# A nanobody against a DUF1828 domain

The nanobody covered a surface near the C-terminus of a DUF1828 domain-containing protein from Betaproteobacteria, where helices and loops flank a short strand. Nonpolar side chains lay there among charged and polar ones. All structures and binding effects described here came from computational modelling of the interface, and none was measured.

Target sequence: MNCANLLENLGFDCAPRENGALRLWSPFTFDDGEHLGLFLEPLGDDRWLVTDHADTLMHASALGAKLSKPRLEGIRKRFPAVNLSDGGALRATAAQADLPSVVAAVLNTAIAISHSEASWLPKAGEERFIQSVGRELQSVAGAHLQRNVSVQGVSGHQLEFPLVIDLPDVGRHYIQPVASGDEHVDWGNVYKAGGKMLDLKSAGADEHQRIVVIEDMPGDEELGKAITFLSVTTSVLLFSHRMQWLERFRLAA

Starting nanobody: QVQLVESGGSLVQPGGSLRLSCAASGRTFSIKSMGWFRQAPGKEREFVAAITWSDGSTNYADSAKGRFTLSRDNTKNTVYLQMNSLKPDDTAVYYCAALAAEVVSPYSNYYVYWGQGTQVTVSS

This is the structural model for those sequences.
């Protein structure tokens, strides 16, 4: 094995396509093992378009990731030499002499996106916020904090609560964190929490026992609506104001 | 539906005192905290003070600390803003607002119920 043989065998594959275009596959993969690839399209006069035809962001979307305006603008800001179209395509143009370096730049952008897509999944966001609320409650409730508690609802279904605190003289608190989606209220999370808490209410838990902690942001114009909706069946707490309510969960205050 | 009605706004001399009231009616069980905001002509609405329904915890804007006192009467669903040492800069329409969460927040977009306002004028 020498450097020439090594480079030839890295796993790049390039095949001709219609109208003088080239299809490039790289040895780099998404987390699921699918290979990252690009299209090289001639523009005439020894110029080329290098693009992924939105395949990179479409892969993230197919996994359930939400491609919000802030996330897209973050990509544009981080990789200004590569254009991100409104349709989600990575694009750059190159003169023939610059084609290899432009291919590398577009591929580098696609690789960076591929590393980010897991953190964009709704389930990852929920788990992150549950851990954040749990860490804060652990600091005041200690051994009284329980995690992943099953409770039988009136429907007969087992209701899973990520956080439960038992306080003497006050009773059990069932705590459901509600994560935001991309700096705004995630109404899916709001409705899911509301439905779960309604089932728990029908099984006999009091309002002070049914607690929702919303991941709030001051600039979110829909927050008042989400608070009002959840307040029908729960006590609503706001994570950004946690210094106002954490101490209520401390046994030896 | 919740209705908030402010009262007690008037003309008062600098250094004077004034007590504002806000009575809540309707489906008041959803109210967990109440507060006061104010808006002077040509200015944006600003936070003054808020109080929780359950334990009476308060939060005051810096401009109100030491001069204004917020209290509540849960049996009458009413909050009171006692304003002392009034200054011309306190001239504004004072709005009562209610929040369905157990927090005292300075962020007006969190409050969903609003009164019509009561005018306070501090002038010699």
């Amino acid at each position: 094995m020498n450097c020439a043989n090594l480079l030839e065998n890295l796993g790049f594959d390039c095949a001709p396509r219609e109208n003088g275009a080239l299809r490039l596959w790289s040895p780099f993969t998404f987390d699921d093992g699918e290979h990252l690839g690009l299209f090289l399209e001639p523009l005439g006069d020894d110029r080329w378009l290098v693009t992924d035809h939105a395949d990179t962001l479409m892969h993230a979307s197919a996994l359930g990731a939400k491609l919000s305006k802030p996330r897209l603008e973050g990509i544009r800001k981080r990789f200004p030499a590569v254009n991100l179209s409104d349709g989600g395509a990575l694009r750059a143009t190159a003169a023939q002499a610059d084609l290899p370096s432009v291919v590398a730049a577009v591929l580098n952008t696609a690789i960076a996106i591929s590393h980010s897509e897991a953190s964009w999944l709704p389930k990852a966001g929920e788990e992150r916020f549950i851990q954040s609320v749990g860490r804060e409650l652990q600091s005041v409730a200690g051994a009284h904090l329980q995690r992943n508690v099953s409770v039988q609802g009136v429907s007969g279904h087992q209701l899973e609560f990520p956080l439960v605190i038992d306080l003497p003289d006050v009773g059990r608190h069932y705590i459901q964190p509600v994560a935001s989606g991309d700096e705004h209220v995630d109404w899916g999370n709001v409705y899911k929490a509301g439905g779960k808490m309604l089932d728990l209410k029908s099984a006999g838990a009091d309002e002070h026992q049914r607690i929702v902690v919303i991941e709030d942001m001051p600039g979110d114009e829909e927050l008042g609506k989400a608070i009002t909706f959840l307040s029908v069946t729960t006590s609503v707490l706001l994570f950004s104001h946690r210094m106002q309510w954490l101490e209520r969960f401390r046994l030896a205050a | 539906q919740v209705q908030l009605v402010e009262s007690g706004g008037s003309l008062v001399q600098p250094g004077g005192s004034l007590r504002l009231s806000c009575a809540a009616s309707g489906r008041t069980f959803s109210i967990k905290s109440m507060g006061w905001f104010r808006q002077a002509p040509g200015k944006e609405r600003e936070f003054v003070a808020a109080i929780t329904w359950s334990d009476g915890s308060t939060n005051y804007a810096d401009s109100a600390k030491g001069r204004f006192t917020l209290s509540r009467d849960n049996t009458k669903n009413t909050v009171y803003l006692q304003m002392n040492s009034l200054k011309p800069d306190d001239t504004a329409v004072y709005y009562c607002a209610a929040l369905a969460a157990e927090v005292v927040s300075p962020y007006s977009n969190y409050y969903v119920y609003w009164g019509q306002g009561t005018q306070v004028t501090v002038s010699s």

Numbering is sequential along each chain, with no antibody scheme applied, and all target residues discussed in the text are numbered above 200. At the start, CDR3 made nearly all the contacts. Its E102 paired backbone to backbone with target V236, while neighboring side chains met target P218, I227, L238 and H241. In CDR1, K32 formed a salt bridge with target E207. Each step was made on the working design, the best so far, and compared with it.

## Around target Q244 and H241

Step 1 was S30L+V104T. In CDR1, S30 had no stable contact, and in CDR3, V104 hydrogen-bonded to target Q244 through its backbone. The pair was favored by the calculation and became the working design. T104 kept that bond and added a side-chain bond to Q244, as threonine offers a hydroxyl on a valine-like shape. L30 grazed target S231 and V232, while binder A100 and Y110 gained contact with target I227 and M217, respectively. The added bond may have mattered, but neither substitution was tested alone.

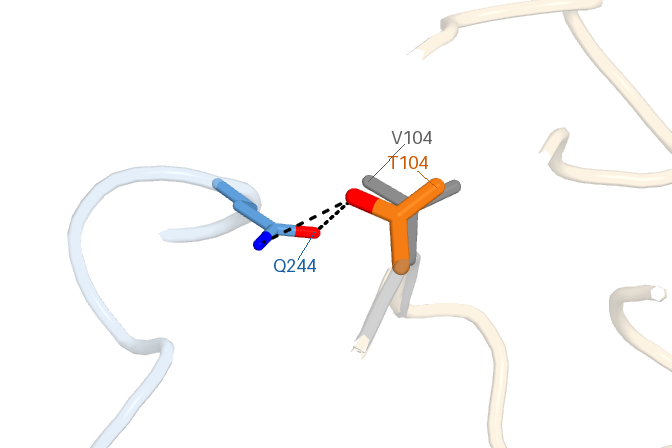
V104T beside target Q244, with the old side chain in gray, the new one in orange and the target in blue. Throughout, dashed lines are the polar contacts of just the one model drawn; the text follows the consensus of the predictions, so the two can differ.

Step 2 was V103Q+S105L. V103 had rested against target L238 and H241, and S105 had both touched and hydrogen-bonded to H241. The combination was predicted to be very damaging. The model could not place the nanobody reliably, so no new contacts could be read. Putting an amide at a nonpolar contact and replacing a small hydroxyl with a bulky hydrocarbon could each have contributed.

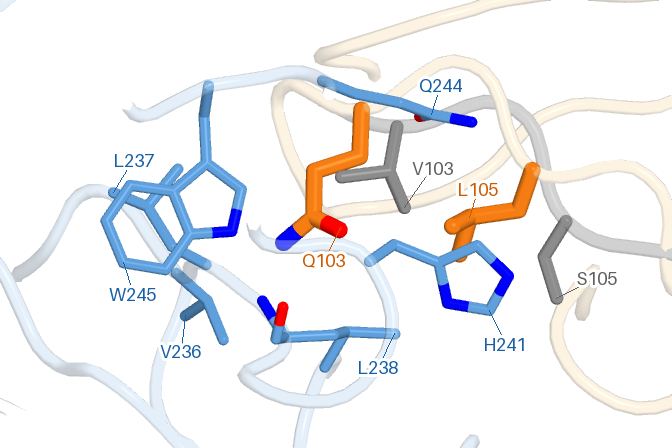
V103Q+S105L with target V236, L237, L238, H241, Q244 and W245.

Step 3 was P106E, at a proline that only brushed target H241. It was predicted to be helpful and was carried forward. E106 hydrogen-bonded to H241, and binder Y110 gained contact with target I227. A carboxylate can accept a hydrogen bond from histidine, which proline's side chain cannot, and this probably helped. Removing the proline ring may also have let the loop settle.

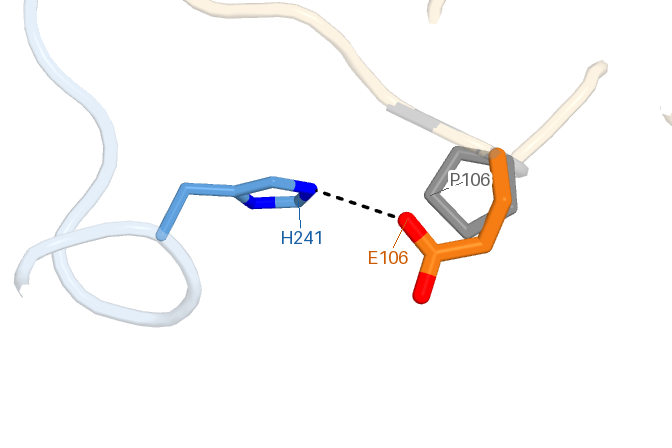
P106E next to target H241.

## Target I227 and the loop around P218

Step 4 was L99H+Y107L. L99 had lain against target I227, and Y107 against target P218 and H241. The calculation strongly disfavored the pair. H99 found no lasting partner, and L107 retained only P218. Binder A101 and Y110 picked up I227 and H241, but the bonds from E106 to H241 and from N109 to the P218 backbone disappeared. A polar ring seemed a poor match for I227, and leucine may have been too short to span the tyrosine's partners.

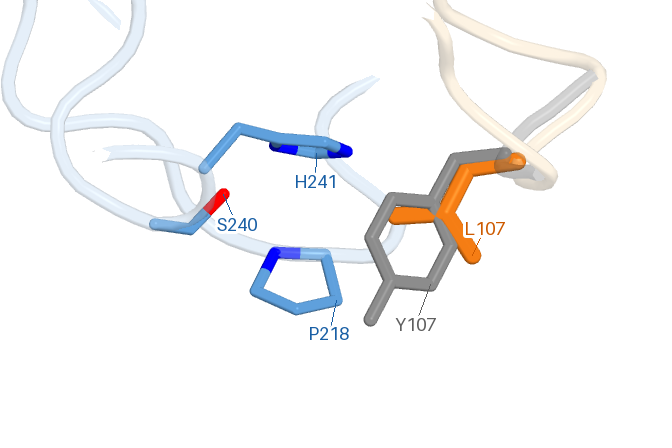
Y107L with target P218, S240 and H241.

Step 5, L99T+T104H, replaced the leucine against target I227 and the threonine bonded to target Q244. It was expected to hurt considerably. H104 preserved the hydrogen bonding and also leaned on Q244, whereas T99 scarcely reached I227. Nearby contacts rearranged, with binder A101 shifting from target V236 to I227 and E106 losing its bond to H241. Weaker nonpolar contact at 99 was a plausible cause, though the histidine could not be cleared.

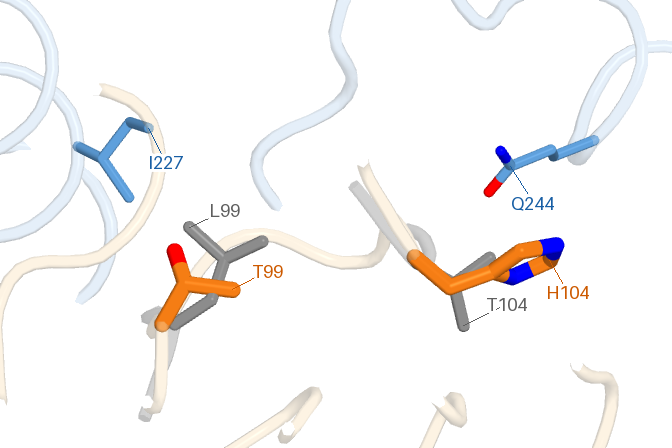
L99T+T104H with target I227 and Q244.

Step 6 was Y110F. The tyrosine had hydrogen-bonded to target D216 and nestled among D216, M217, P218, L223, I227 and L238. Removing its hydroxyl was predicted to be highly harmful. F110 kept most of those neighbors but lost the D216 bond and the I227 contact. Since nothing else was substituted, the hydroxyl appeared important, probably because it satisfied the aspartate and held the ring in position.

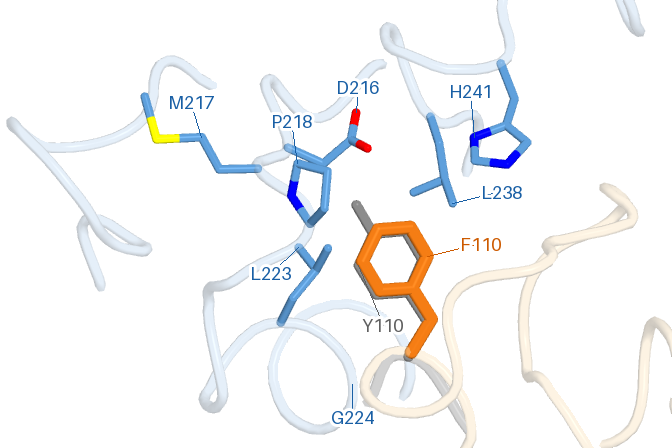
Y110F among target D216, M217, P218, L223, G224, L238 and H241.

Step 7 was N109R+V112I. N109 had hydrogen-bonded to the backbone of target P218 and D220, and V112 had sat against target G224. The pair was disfavored by the calculation. R109 bonded to the G219 backbone instead, I112 moved to K225, and binder Y110 lost target M217. Both larger side chains traded away their original partners, suggesting that the shorter ones fitted this stretch better.

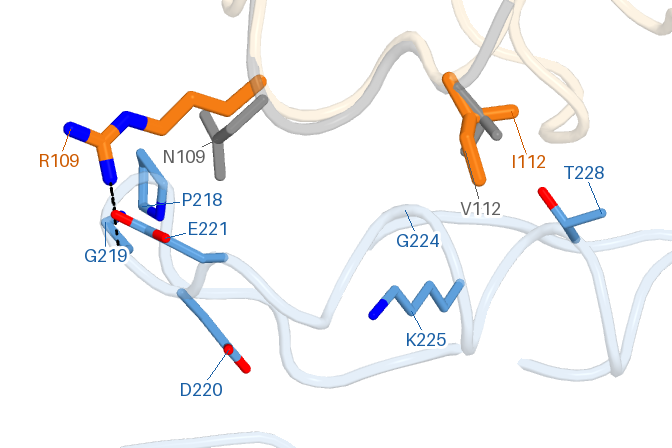
N109R+V112I with target P218, G219, D220, E221, G224, K225 and T228.

Step 8 was L99F alone, again at the contact with target I227. It was expected to hurt. F99 still met I227, but binder Y110 no longer did. The broader ring may have crowded the space shared with the tyrosine, so being nonpolar was apparently not enough at this position.

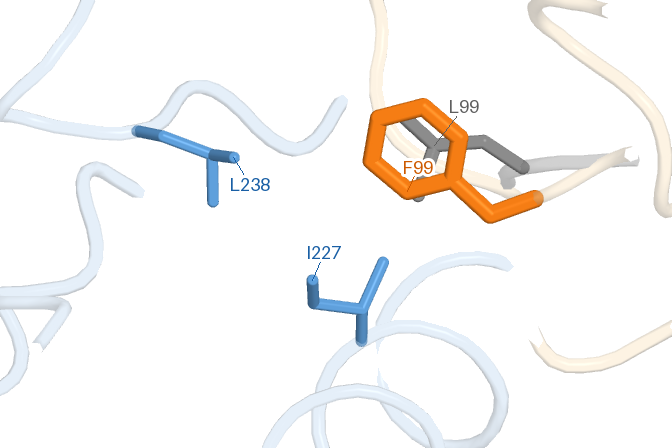
L99F near target I227 and L238.

## The target strand and the adjoining helix

Step 9 was A101T+Y107W. A101 had fitted against target V236 and L238, and Y107 against target P218 and H241. A large penalty was predicted. Both replacements kept those partners and gained others: T101 reached I227 and bonded to the V236 backbone, and W107 reached S240. However, binder L99 lost I227, and E102 lost its backbone pairing with V236 along with a hydrogen bond to target S235. The added bulk may have pushed CDR3 off the strand, at a cost the new contacts did not repay.

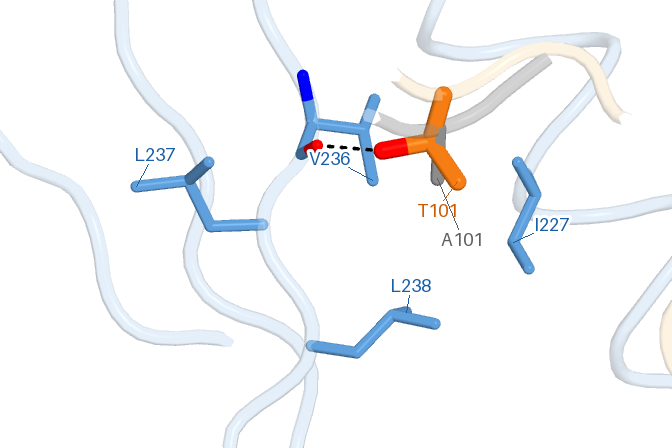
A101T with target I227, V236, L237 and L238.

Step 10 was A100G+Y113T. A100 was by then only in glancing contact with target I227, T228, S231 and V236, and Y113 with T228. The pair was predicted to be advantageous and joined the working design. G100 remained lightly in touch with I227, S231 and V236, T113 had no persistent contact, and binder L30 settled against target V232. Smaller residues may have let the nanobody sit closer to the helix, but the contacts explained little and the two effects were not separated.

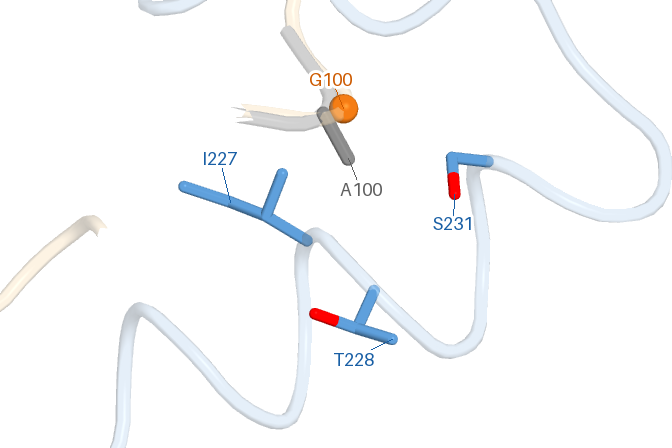
A100G beside target I227, T228 and S231.

Step 11, L99F+S105N, changed the residue against target I227 and the serine bonded to target H241. It was heavily disfavored by the calculation. F99 touched both I227 and L238, while N105 touched H241 without bonding to it. Binder K32 and E102 gained bonds to target S231 and R248, but V103 lost H241 and Y110 lost I227, the latter as in step 8. Asparagine may have added to the phenylalanine's cost by being too long to reproduce serine's bond.

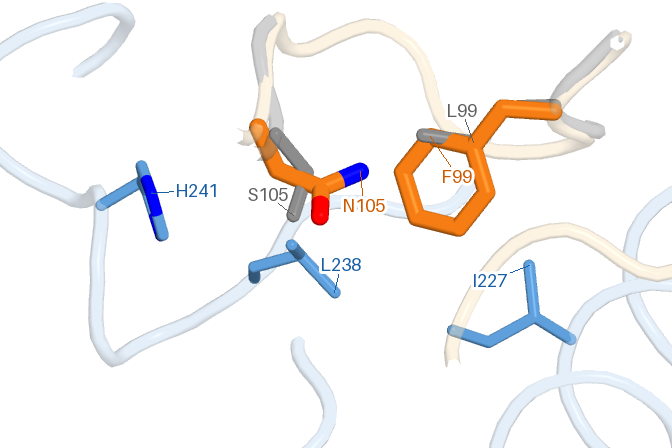
L99F+S105N with target I227, L238 and H241.

Step 12 was G100W, at the glycine that skimmed target I227, S231 and V236. This was expected to hurt badly. W100 lay against target T228 and the backbone of binder T104 gained a bond to H241, but L30 came away from V232, and both L99 and Y110 lost I227. The indole probably acted as a wedge, consistent with there being little room at 100.

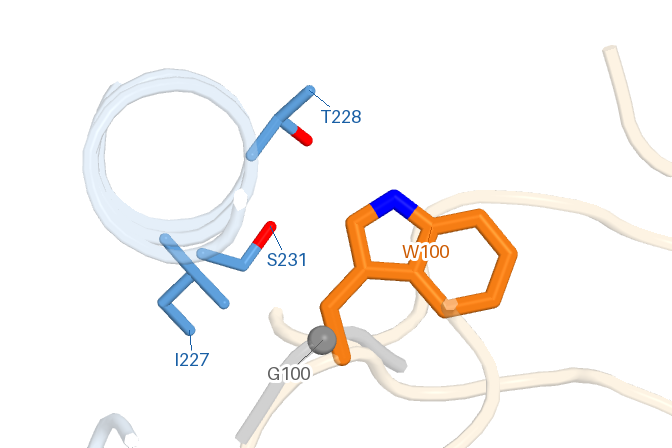
G100W beside target I227, T228 and S231.

## Contacts across CDR1 and CDR3

Step 13 was V103L+Y107G. V103 had touched target L238 and H241, and Y107 target P218 and H241. The pair was predicted to be severely damaging, and no dependable binding arrangement emerged. Glycine removed an aromatic surface and probably loosened the loop, while leucine may have overfilled valine's place. Without a reliable structure, both explanations remained tentative.

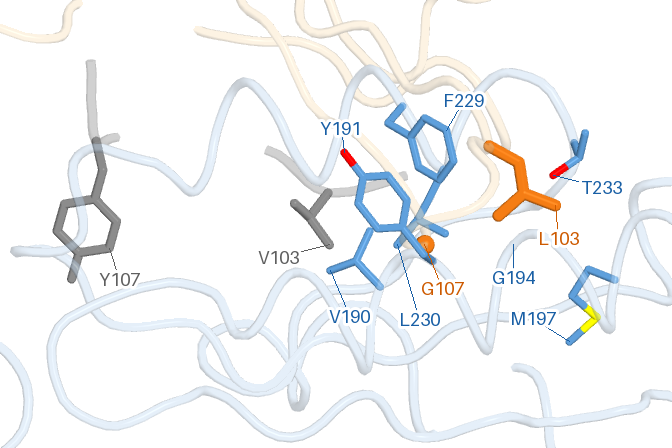
V103L+Y107G laid onto the earlier design's pose, with target V190, Y191, G194, M197, F229, L230 and T233 drawn.

Step 14 was L30R+L99I, replacing the leucines that met target V232 and I227, respectively. The calculation strongly disfavored it. R30 and I99 kept those partners, and the only loss was the bond from binder E102 to target S235, so the contacts did not account for the size of the effect. A charge beside nonpolar V232, or altered side-chain branching at 99, might have been responsible.

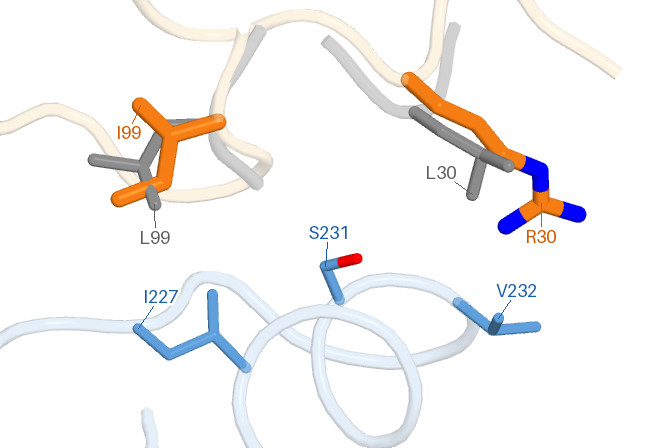
L30R+L99I with target I227, S231 and V232.

Step 15 was Y107N+N109Q. Y107 had spanned target P218 and H241, and N109 had bonded to the backbone of target P218 and D220. The pair was predicted to be harmful. N107 only grazed H241, and Q109 hovered near G219, D220 and G224 without the former bonds. Binder E106 also lost its H241 bond, and Y110 lost P218. The ring's breadth at 107 and the short amide's reach at 109 probably both helped seat the loop.

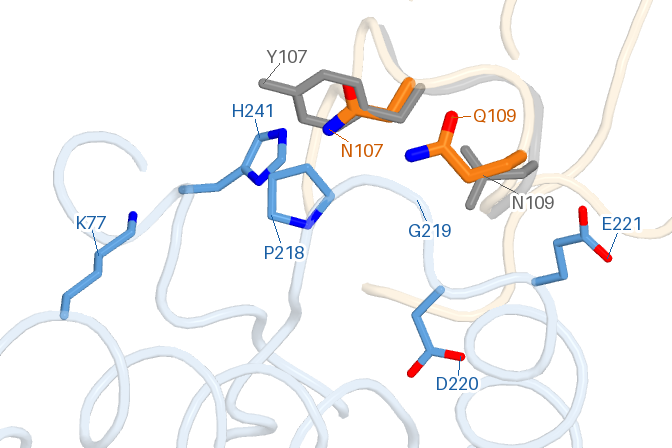
Y107N+N109Q with target K77, P218, G219, D220, E221 and H241.

## What the target wants from a binder

The best design was the one from step 10, carrying S30L+A100G+V104T+P106E+Y113T. It was strongly favored over the starting nanobody by the calculation, and its interface was modelled with confidence.

Final nanobody: QVQLVESGGSLVQPGGSLRLSCAASGRTFLIKSMGWFRQAPGKEREFVAAITWSDGSTNYADSAKGRFTLSRDNTKNTVYLQMNSLKPDDTAVYYCAALGAEVTSEYSNYYVTWGQGTQVTVSS

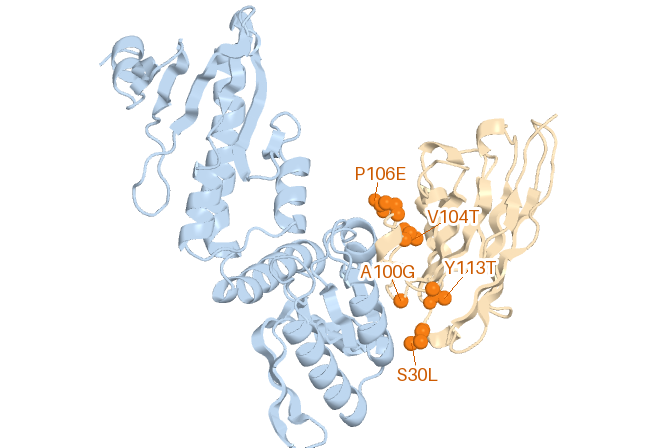
The whole final complex, with the target in pale blue, the binder in pale orange and the side chains that differ from the start as orange spheres.

The predictions favored a snug nonpolar center: binder L99 against target I227, a small residue at 100, A101 against V236 and L238, and V103 against L238 and H241. Y110 needed both its ring, by the evidence of its broad contacts, and its hydroxyl for target D216. At the edges, the preferred design placed L30 against target V232 and V112 against G224.

Around this center, the predictions favored well-placed polar groups: binder S105 and E106 for target H241, T104 for Q244, and N109 for the backbone of P218 and D220, with Y107 bridging P218 and H241. E102 paired with the target strand and formed a salt bridge with R248, as K32 did with E207, though neither binder residue was varied.

The clearest things to avoid, each tested alone, were phenylalanine at 110, tryptophan at 100 and phenylalanine at 99. Every variant that replaced V103, S105, Y107 or N109 was also disfavored, but always with a second substitution present, so those preferences were less certain. Added contacts were not predicted to pay when they displaced the strand pairing or the fit around target I227.